# Mutating an antibody Fv against a VapC toxin

The target was a VapC family toxin from a type II toxin-antitoxin system of Puniceicoccales, and the binder was an antibody Fv.

Target sequence, possibly one domain of the protein: MGGLRYLLDTSVYSQRLRRKPHPGVVQRWSEAGDASFAISIICEAEVLYGLEKKGTDRLWAEYRGFLQNKLVVLPLDRKVIEIYAKTKAEMQSNGHTVGEFDLLIAVTALANQLTLATLNVRDFSKVPDLQVEDWS

Starting Fv: VH: EVQLVESGGGLVQPGGSLRLSCATSGYTSSNYYTHWVRQAPGKGLEWVASIRADGSIINYNQRFKGRFTISLDKSKRTAYLQMNSLRAEDTAVYYCASGKHLVLQYWGQGTLVTVSS VL: DIQMTQSPSSLSASVGDRVTITCRASQSVSAIGRDLLHWYQQKPGKAPKVLISYADDLESGVPSRFSGSGSGTDFTLTISSLQPEDFATYYCQHTLNMDSTFGQGTKVEIK

Structure prediction before any mutation:
């Protein structure tokens, strides 16, 4: 059983609910296997919000069957929020911004020494020291 | 359009070594892979190895592990296949190919490697 | 190791015929709702060309007479009306787990 390698952002994590998941995600997810992945609690919040908005019985059943309690969920603990504060200050001093939820996901990856897997590499390109892998 | 040009094929004796090159031009992104695929005379396709355009992921057909090494010079956009301890059964046309997510969308013309005394 | 077996090894057909080629994997090549199975055409003396990706996605520029179907372990490439330029050898390929294996090929000849 391998250790954690990746933090999945919402764009990757939610692909398992699609009828035709993105090919890049399929290739990389099947290679690394579920034991290699974690998500931020923010990522789970975003998926749950999407289900509350769109809420079909099928999508809820797929979430419960394929995603709920299947991956490690990493919290916004003290180490994460300290890295968030330092990272946000550094980015603002360099004139860079990123959305607040994306930043919290990114710093969760930093705090846990994980590579962020995403379909939206440009959203994370300005985050210092973050290892990002393009699954698009 | 992505274009691939192989070079470095030729005649080599059993036990010898040879390095193939695959120069890539045109648009790619970090999720493109370069592959080596070979075809012995009158035979089918056999995948050899792949490397991601950013160098982060390397995969080998286990039949060649230890003898063949794939590498990448990102500044030259050139992938290499180092072939050591060559055998007569390694005689083949070696293609490089490229594409997203292991689908071989673009192919070079191939370079012939002949291993004989 | 996943073995890929194509049937038939060769066939002869006339222009206008419907041609089917099968590919069987020794274990499922499906992952996360997609079949990691691709089809290639190779004409004599030429490099291969991708026709179909992910079992049924027709690649850009490929004529609509080509189609793919199947899932899991059993896949089919269909040419609905064979044309003279369709003389070629056809290969299936799986890409599960970042591995790659081709079938042995099916040669299509004019009768």
């Amino acid at each position: 059983m391998g250790g954690l390698r990746y933090l999945l952002d919402t764009s990757v994590y939610s692909q398992r609910l699609r009828r035709k998941p993105h090919p890049g995600v399929v290739q990389r997810w099947s290679e690394a296997g579920d034991a290699s992945f974690a998500i931020s609690i923010i990522c789970e919040a975003e998926v749950l919000y999407g289900l509350e908005k769109k809420g079909t019985d099928r999508l809820w059943a797929e979430y419960r069957g394929f995603l709920q309690n299947k991956l490690v969920v990493l919290p916004l603990d003290r180490k994460v929020i300290e890295i968030y504060a330092k990272t946000k200050a550094e980015m603002q001093s360099n004139g860079h911004t990123v959305g607040e939820f994306d930043l919290l996901i990114a710093v969760t990856a930093l705090a846990n020494q994980l590579t962020l897997a995403t379909l939206n590499v440009r959203d994370f390109s300005k985050v210092p020291d973050l290892q990002v892998e393009d699954w698009s | 359009e992505v274009q691939l040009v192989e070079s470095g094929g030729g005649l080599v004796q059993p036990g010898g070594s040879l390095r193939l090159s695959c120069a890539t031009s045109g648009y790619t992104s970090s999720n493109y892979y370069t592959h080596w695929v070979r075809q012995a005379p009158g035979k089918g396709l056999e995948w050899v190895a792949s490397i991601r355009a950013d160098g982060s992921i390397i995969n080998y057909n286990q039949r060649f592990k230890g003898r063949f090494t794939i590498s990448l010079d990102k500044s030259k956009r050139t992938a290499y296949l180092q072939m050591n301890s060559l055998r007569a059964e390694d005689t083949a046309v070696y293609y490089c190919a490229s594409g997203k997510h292991l689908v071989l969308q673009y192919w070079g013309q191939g370079t012939l490697v002949t291993v004989s005394s | 190791d996943i073995q890929m077996t194509q049937s038939p090894s060769s066939l002869s057909a006339s222009v206008g015929d419907r041609v089917t080629i099968t590919c069987r994997a020794s274990q499922s090549v499906s992952a996360i709702g997609r079949d990691l199975l691709h089809w290639y055409q190779q004409k004599p003396g030429k490099a291969p060309k991708v026709l179909i990706s992910y079992a049924d996605d027709l690649e850009s520029g490929v004529p609509s007479r080509f189609s793919g179907s199947g899932s899991g372990t059993d896949f089919t490439l269909t040419i609905s009306s064979l044309q003279p330029e369709d003389f070629a050898t056809y290969y299936c390929q799986h890409t599960l787990n970042m591995d790659s294996t081709f079938g042995q090929g099916t040669k299509v000849e004019i009768k």

The site centred on a loop, Lys20 to His22, and the following helix, Pro23 to Glu31, with Arg16 and the C-terminal residues at its edges. The light chain initially met the loop and the helix face bearing Val26 and Trp29, while the heavy chain reached Pro23, Gly24, Gln27 and the C-terminus.

Antibody residues are labelled heavy or light and numbered sequentially along each chain; unlabelled residues belong to the target. Each variant was compared with the parent, the best design up to then. All structures and effects on binding were computed, not measured.

## Heavy Leu102 to Thr

Mutating heavy Leu102 to Thr gave a poorer predicted binder. The leucine, in CDR-H3, had only grazed Gln27, yet the variant could not be placed reliably. Threonine is shorter and more polar, but so slight a contact hardly explained the loss.

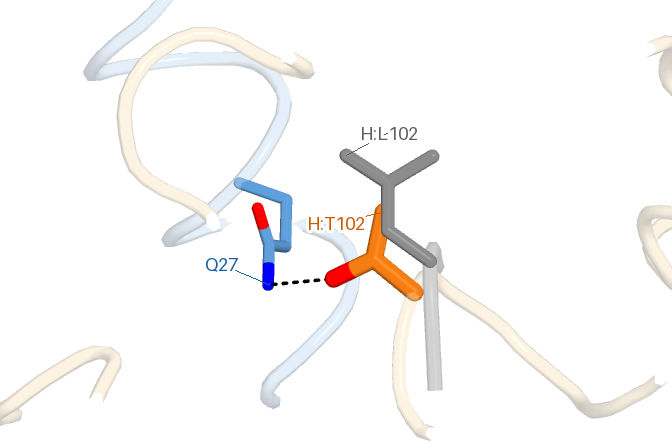
Heavy Leu102 to Thr beside Gln27, with the old side chain gray, the new one orange and target residues blue. Throughout, dashed lines are the polar contacts of just the one model drawn; some don't hold up in repeat predictions, and the text doesn't count them.

## Heavy Asn31 to Asp; light Leu36 to Glu, Tyr54 to Gly and Thr95 to Tyr

Together, heavy Asn31 to Asp and light Leu36 to Glu, Tyr54 to Gly and Thr95 to Tyr were expected to reduce affinity greatly. In the parent, heavy Asn31 hydrogen-bonded to Ser136 and light Thr95 to Gln27, while light Leu36 lay against Val26 and Gln27 and light Tyr54 covered Pro23. No dependable complex emerged. A charge beside valine and an uncovered proline both looked costly, but neither was isolated.

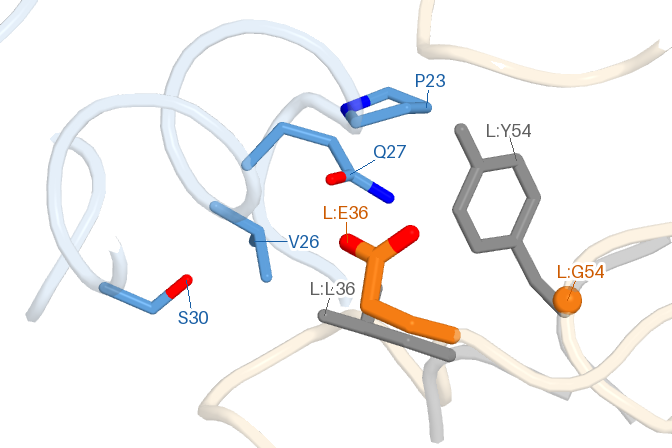
Light Leu36 to Glu and Tyr54 to Gly, laid onto the parent's pose near Pro23, Val26 and Gln27.

## Light Ile32 to Phe

With light Ile32 to Phe, the Fv was predicted to bind much more weakly. This CDR-L1 isoleucine had nestled among Arg16, Val26 and Trp29, and its replacement left the binding mode uncertain. Both side chains are hydrophobic, so the likely problem was fitting a broad, rigid ring into that space.

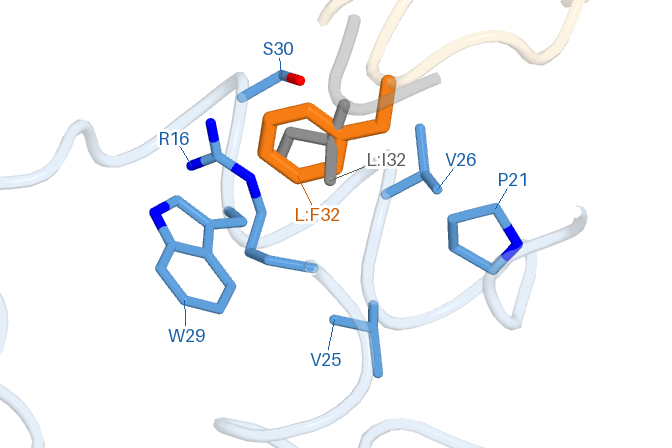
Light Ile32 to Phe among Arg16, Val26 and Trp29.

## Heavy Tyr33 to Leu

Heavy Tyr33 to Leu was predicted to improve binding, and the variant became the parent. The CDR-H1 tyrosine had brushed Arg28, and the leucine was just as marginal against Gln27. However, heavy Arg52 gave up its hydrogen bond to the Asp134 backbone and formed a salt bridge with Glu31, while heavy Asn31 picked up that backbone. Removing the ring may have let these neighbours settle more favourably.

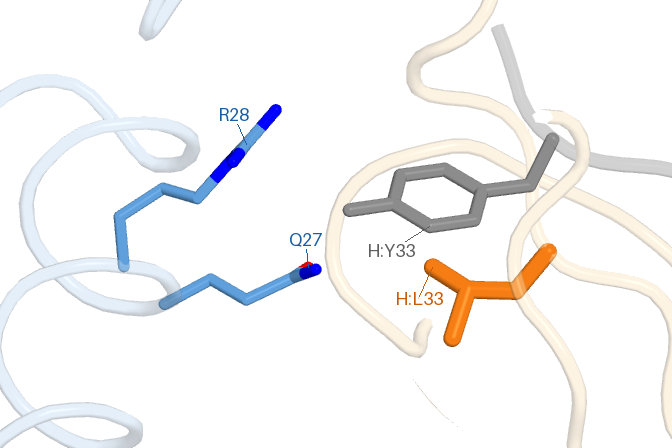
Heavy Tyr33 to Leu near Gln27 and Arg28.

## Heavy Ile57 to Leu; light Ile32 to Val, Tyr54 to Asp and Asp56 to Gly

Combining heavy Ile57 to Leu with light Ile32 to Val, Tyr54 to Asp and Asp56 to Gly put the variant far behind in the prediction. Heavy Ile57 had made no steady contact, but the light mutations trimmed the side chain against Val26 and Trp29, took the ring off Pro23 and removed a carboxylate paired with Lys20. Any of these could have contributed to the lack of a convincing pose.

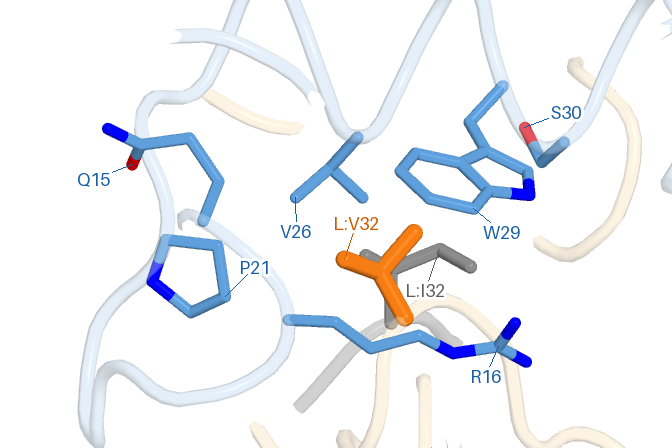
Light Ile32 to Val near Arg16, Val26 and Trp29.

## Heavy His101 to Asn

Heavy His101 to Asn was expected to reduce affinity. The CDR-H3 histidine had rested against Pro23 and Gly24 and hydrogen-bonded to the Gly24 and Ser136 backbones, while its own backbone bonded to Gln27. Asparagine merely leaned on Gln27, and heavy Arg52 switched from Glu31 to Glu133. A small amide apparently could not replace a ring across the start of the helix.

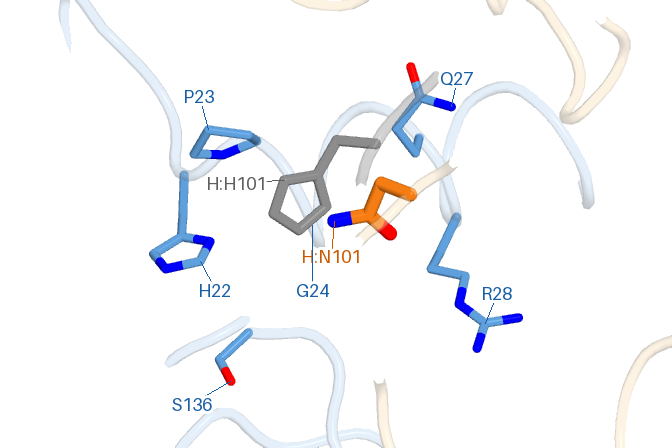
Heavy His101 to Asn near Pro23, Gly24, Gln27 and Ser136.

## Light Arg34 to Asp

Light Arg34 to Asp made a much poorer predicted binder. Despite the nearby positive charge of Lys20, this CDR-L1 arginine had stretched along Lys20, Pro21 and Val26 and hydrogen-bonded to the Pro21 backbone. With aspartate, no credible arrangement was found. Its charge might seem to suit a lysine, but reach and the ability to donate to a carbonyl probably mattered more.

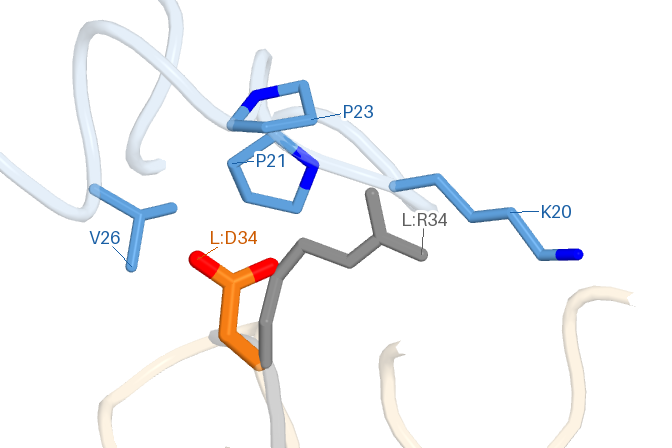
Light Arg34 to Asp, laid onto the parent's pose beside Lys20, Pro21 and Val26.

## Light Gly33 to Phe

Changing light Gly33 to Phe was predicted to impair binding severely. The glycine had just skimmed Arg19 and Pro21, and the variant had no well-defined position on the target. There may have been no room for a ring, or CDR-L1 may have needed a backbone conformation that favours glycine.

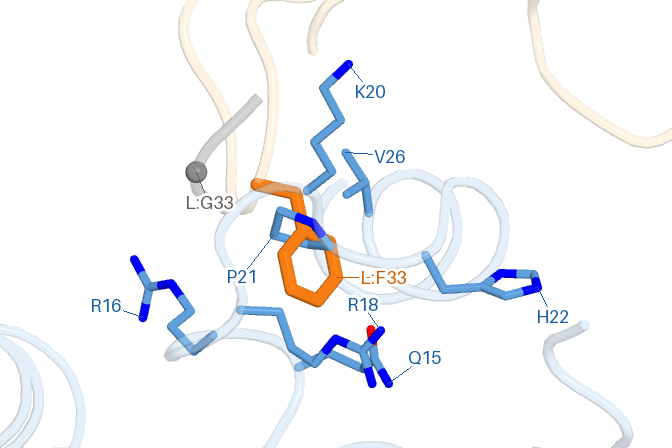
Light Gly33 to Phe, laid onto the parent's pose near Arg16, Lys20 and Pro21.

## Light Tyr54 to Leu

The light Tyr54 to Leu variant was predicted to bind more weakly. Both residues met Pro23 from CDR-L2, although heavy Asn31 lost its hydrogen bond to the Asp134 backbone. A flat aromatic face often stacks well on proline, and leucine was perhaps a less complete match.

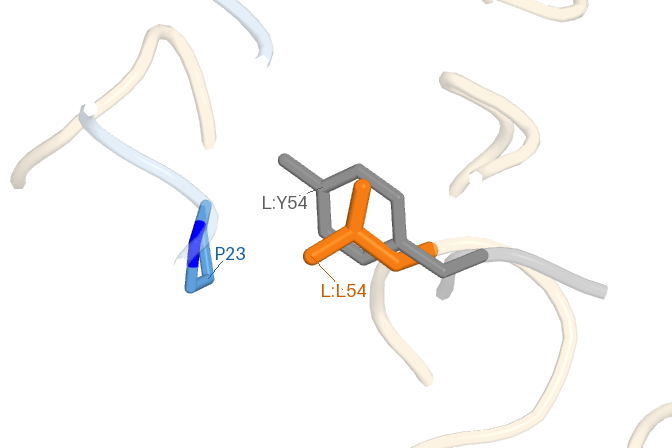
Light Tyr54 to Leu against Pro23.

## Heavy Arg52 to Ser

Heavy Arg52 to Ser came out behind in the prediction. The CDR-H2 arginine had formed a salt bridge with Glu31, whereas serine made no lasting contact. Heavy His101 gained contact with Arg28, and heavy Asn31 let go of the Asp134 backbone. The salt bridge seemed to outweigh any repulsion between the arginine and nearby Arg28.

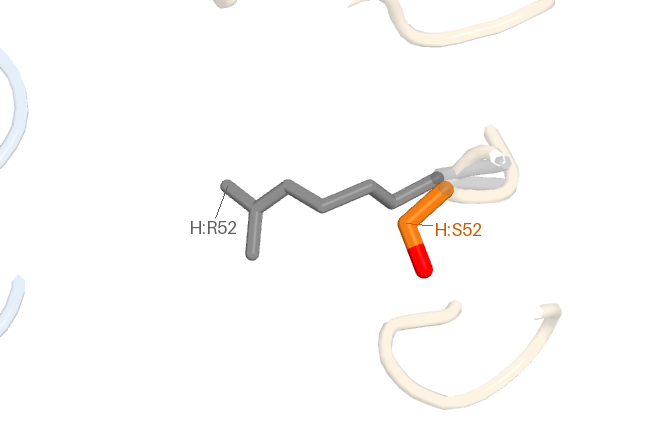
Heavy Arg52 to Ser, with the parent laid onto the new pose and no target residue close enough to draw.

## Heavy His101 to Pro; light Ile32 to Val, Leu36 to Trp and Asp56 to Pro

Heavy His101 to Pro, together with light Ile32 to Val, Leu36 to Trp and Asp56 to Pro, was expected to reduce affinity sharply. The prolines removed the ring over Pro23 and Gly24 and a salt bridge to Lys20, and could have distorted their loops. The other mutations shrank one neighbour of Val26 and enlarged another. The complex was poorly determined, and the causes could not be separated.

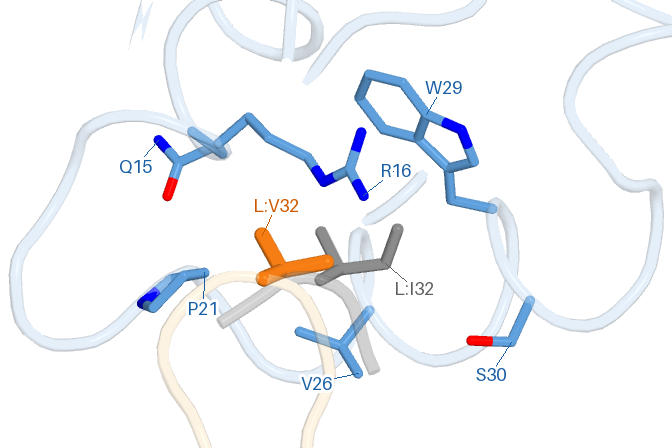
Light Ile32 to Val, laid onto the parent's pose near Arg16, Val26 and Trp29.

## Heavy Leu102 to Pro; light Gly33 to Ala, Arg34 to Glu and Tyr54 to Trp

A variant carrying heavy Leu102 to Pro and light Gly33 to Ala, Arg34 to Glu and Tyr54 to Trp was a far poorer predicted binder. Heavy Leu102 had met Gln27 through packing and a backbone hydrogen bond, which proline cannot donate. Likewise, glutamate could not replace the arginine's bond to the Pro21 backbone, and the remaining mutations added bulk near Pro21 and Pro23. No trustworthy pose resulted, and no single mutation could be blamed.

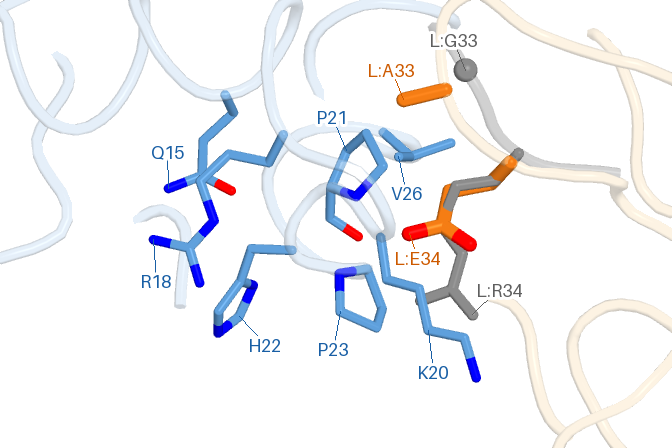
Light Arg34 to Glu and Gly33 to Ala, laid onto the parent's pose near Lys20, Pro21 and Val26.

## Heavy Asn31 to His

Heavy Asn31 to His was predicted to impair binding. The asparagine had hydrogen-bonded to Arg28 and the backbones of Asp134 and Ser136. Histidine kept the bonds to Arg28 and Asp134 and pressed against the latter, but lost Ser136. The compact amide presumably fitted this polar corner better.

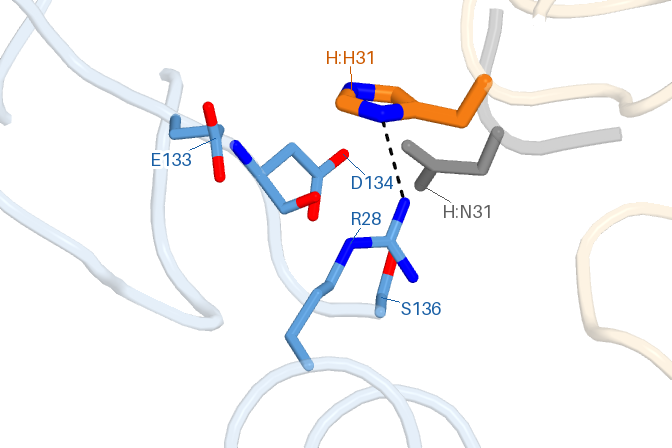
Heavy Asn31 to His among Arg28, Asp134 and Ser136.

## Light Ala31 to Leu

With light Ala31 to Leu, the Fv was predicted to bind much more tightly, and this variant became the parent. The CDR-L1 alanine had scarcely reached Val26 and Ser30, whereas leucine lay against Trp29 and Ser30, probably covering hydrophobic surface left exposed before. Light Ile32 also gained contact with Val25 and heavy Arg52 settled against Glu31, while heavy Asn31 traded its Asp134 bond for one from its own backbone to Gln27.

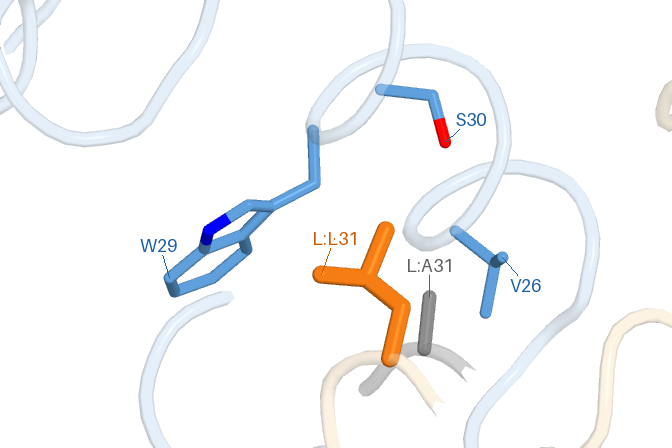
Light Ala31 to Leu beside Val26, Trp29 and Ser30.

## Heavy Ile57 to His, Lys100 to Arg and His101 to Tyr; light Ser30 to Gln

Heavy Ile57 to His, Lys100 to Arg and His101 to Tyr, with light Ser30 to Gln, were expected to enhance affinity, and all were carried forward. Heavy Tyr101 kept the histidine's contacts with Pro23, Gly24 and Gln27 and extended to His22. Heavy position 57 still met Glu31, heavy position 100 still skirted Gln27, and light position 30 stayed clear. Heavy Asn31 left the Ser136 backbone and engaged Gln27 and Arg28 further, while light Ile32 lost Val25. The larger ring was a plausible contributor, but was never tested alone.

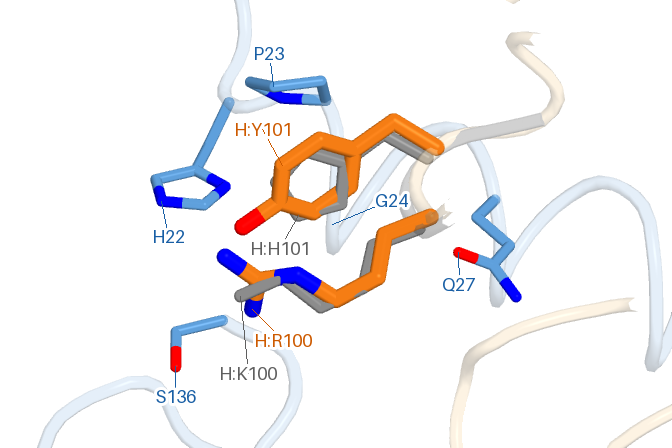
Heavy His101 to Tyr and Lys100 to Arg near His22, Pro23, Gly24 and Gln27.

## Light Leu36 to Trp

On its own, light Leu36 to Trp fell far behind in the prediction. The CDR-L1 leucine had sat against Val26, and with tryptophan the Fv found no reliable placement. The indole was probably too bulky to fit against the helix.

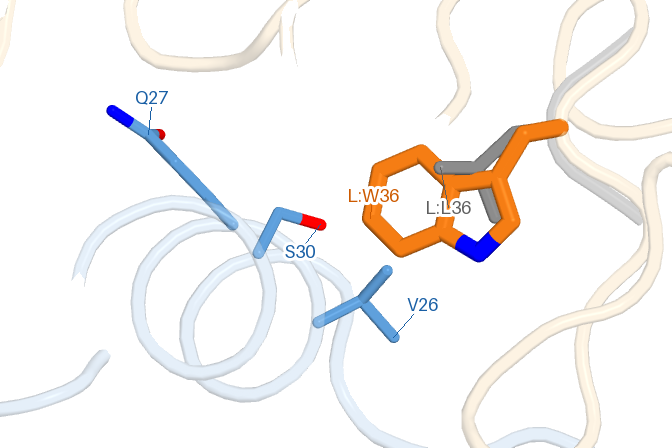
Light Leu36 to Trp, laid onto the parent's pose near Val26, Gln27 and Ser30.

## What the target wants from a binder

The best design combined heavy Tyr33 to Leu, Ile57 to His, Lys100 to Arg and His101 to Tyr with light Ser30 to Gln and Ala31 to Leu. It was a far better predicted binder than the starting Fv, with a confidently modelled interface.

Final Fv: VH: EVQLVESGGGLVQPGGSLRLSCATSGYTSSNYLTHWVRQAPGKGLEWVASIRADGSHINYNQRFKGRFTISLDKSKRTAYLQMNSLRAEDTAVYYCASGRYLVLQYWGQGTLVTVSS VL: DIQMTQSPSSLSASVGDRVTITCRASQSVQLIGRDLLHWYQQKPGKAPKVLISYADDLESGVPSRFSGSGSGTDFTLTISSLQPEDFATYYCQHTLNMDSTFGQGTKVEIK

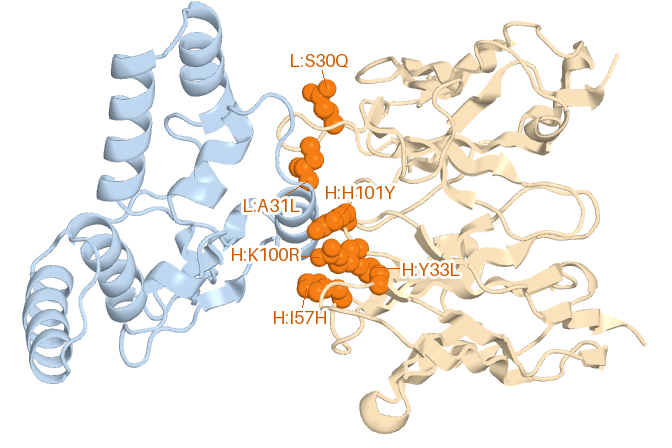
The final complex, with the target pale blue, the binder pale orange and side chains that differ from the start as orange spheres.

The predictions favoured aliphatic side chains against Val26, Trp29 and Ser30: leucine at light 31, isoleucine at light 32 and leucine at light 36. Around Pro23 they favoured rings, with tyrosine at light 54 and heavy 101 in the best design. The Lys20 loop was held by light Arg34, which bonded to the Pro21 backbone, and by light Asp56 and Asp57, although those salt bridges were never tested singly.

Along the rest of the helix, the predictions preferred heavy Asn31 and Leu102 by Gln27, heavy Arg52 opposite Glu31, and leucine over tyrosine at heavy 33. They argued against large aromatics at light 32, 33 and 36, aspartate at light 34, and small polar replacements at heavy 52, 101 and 102.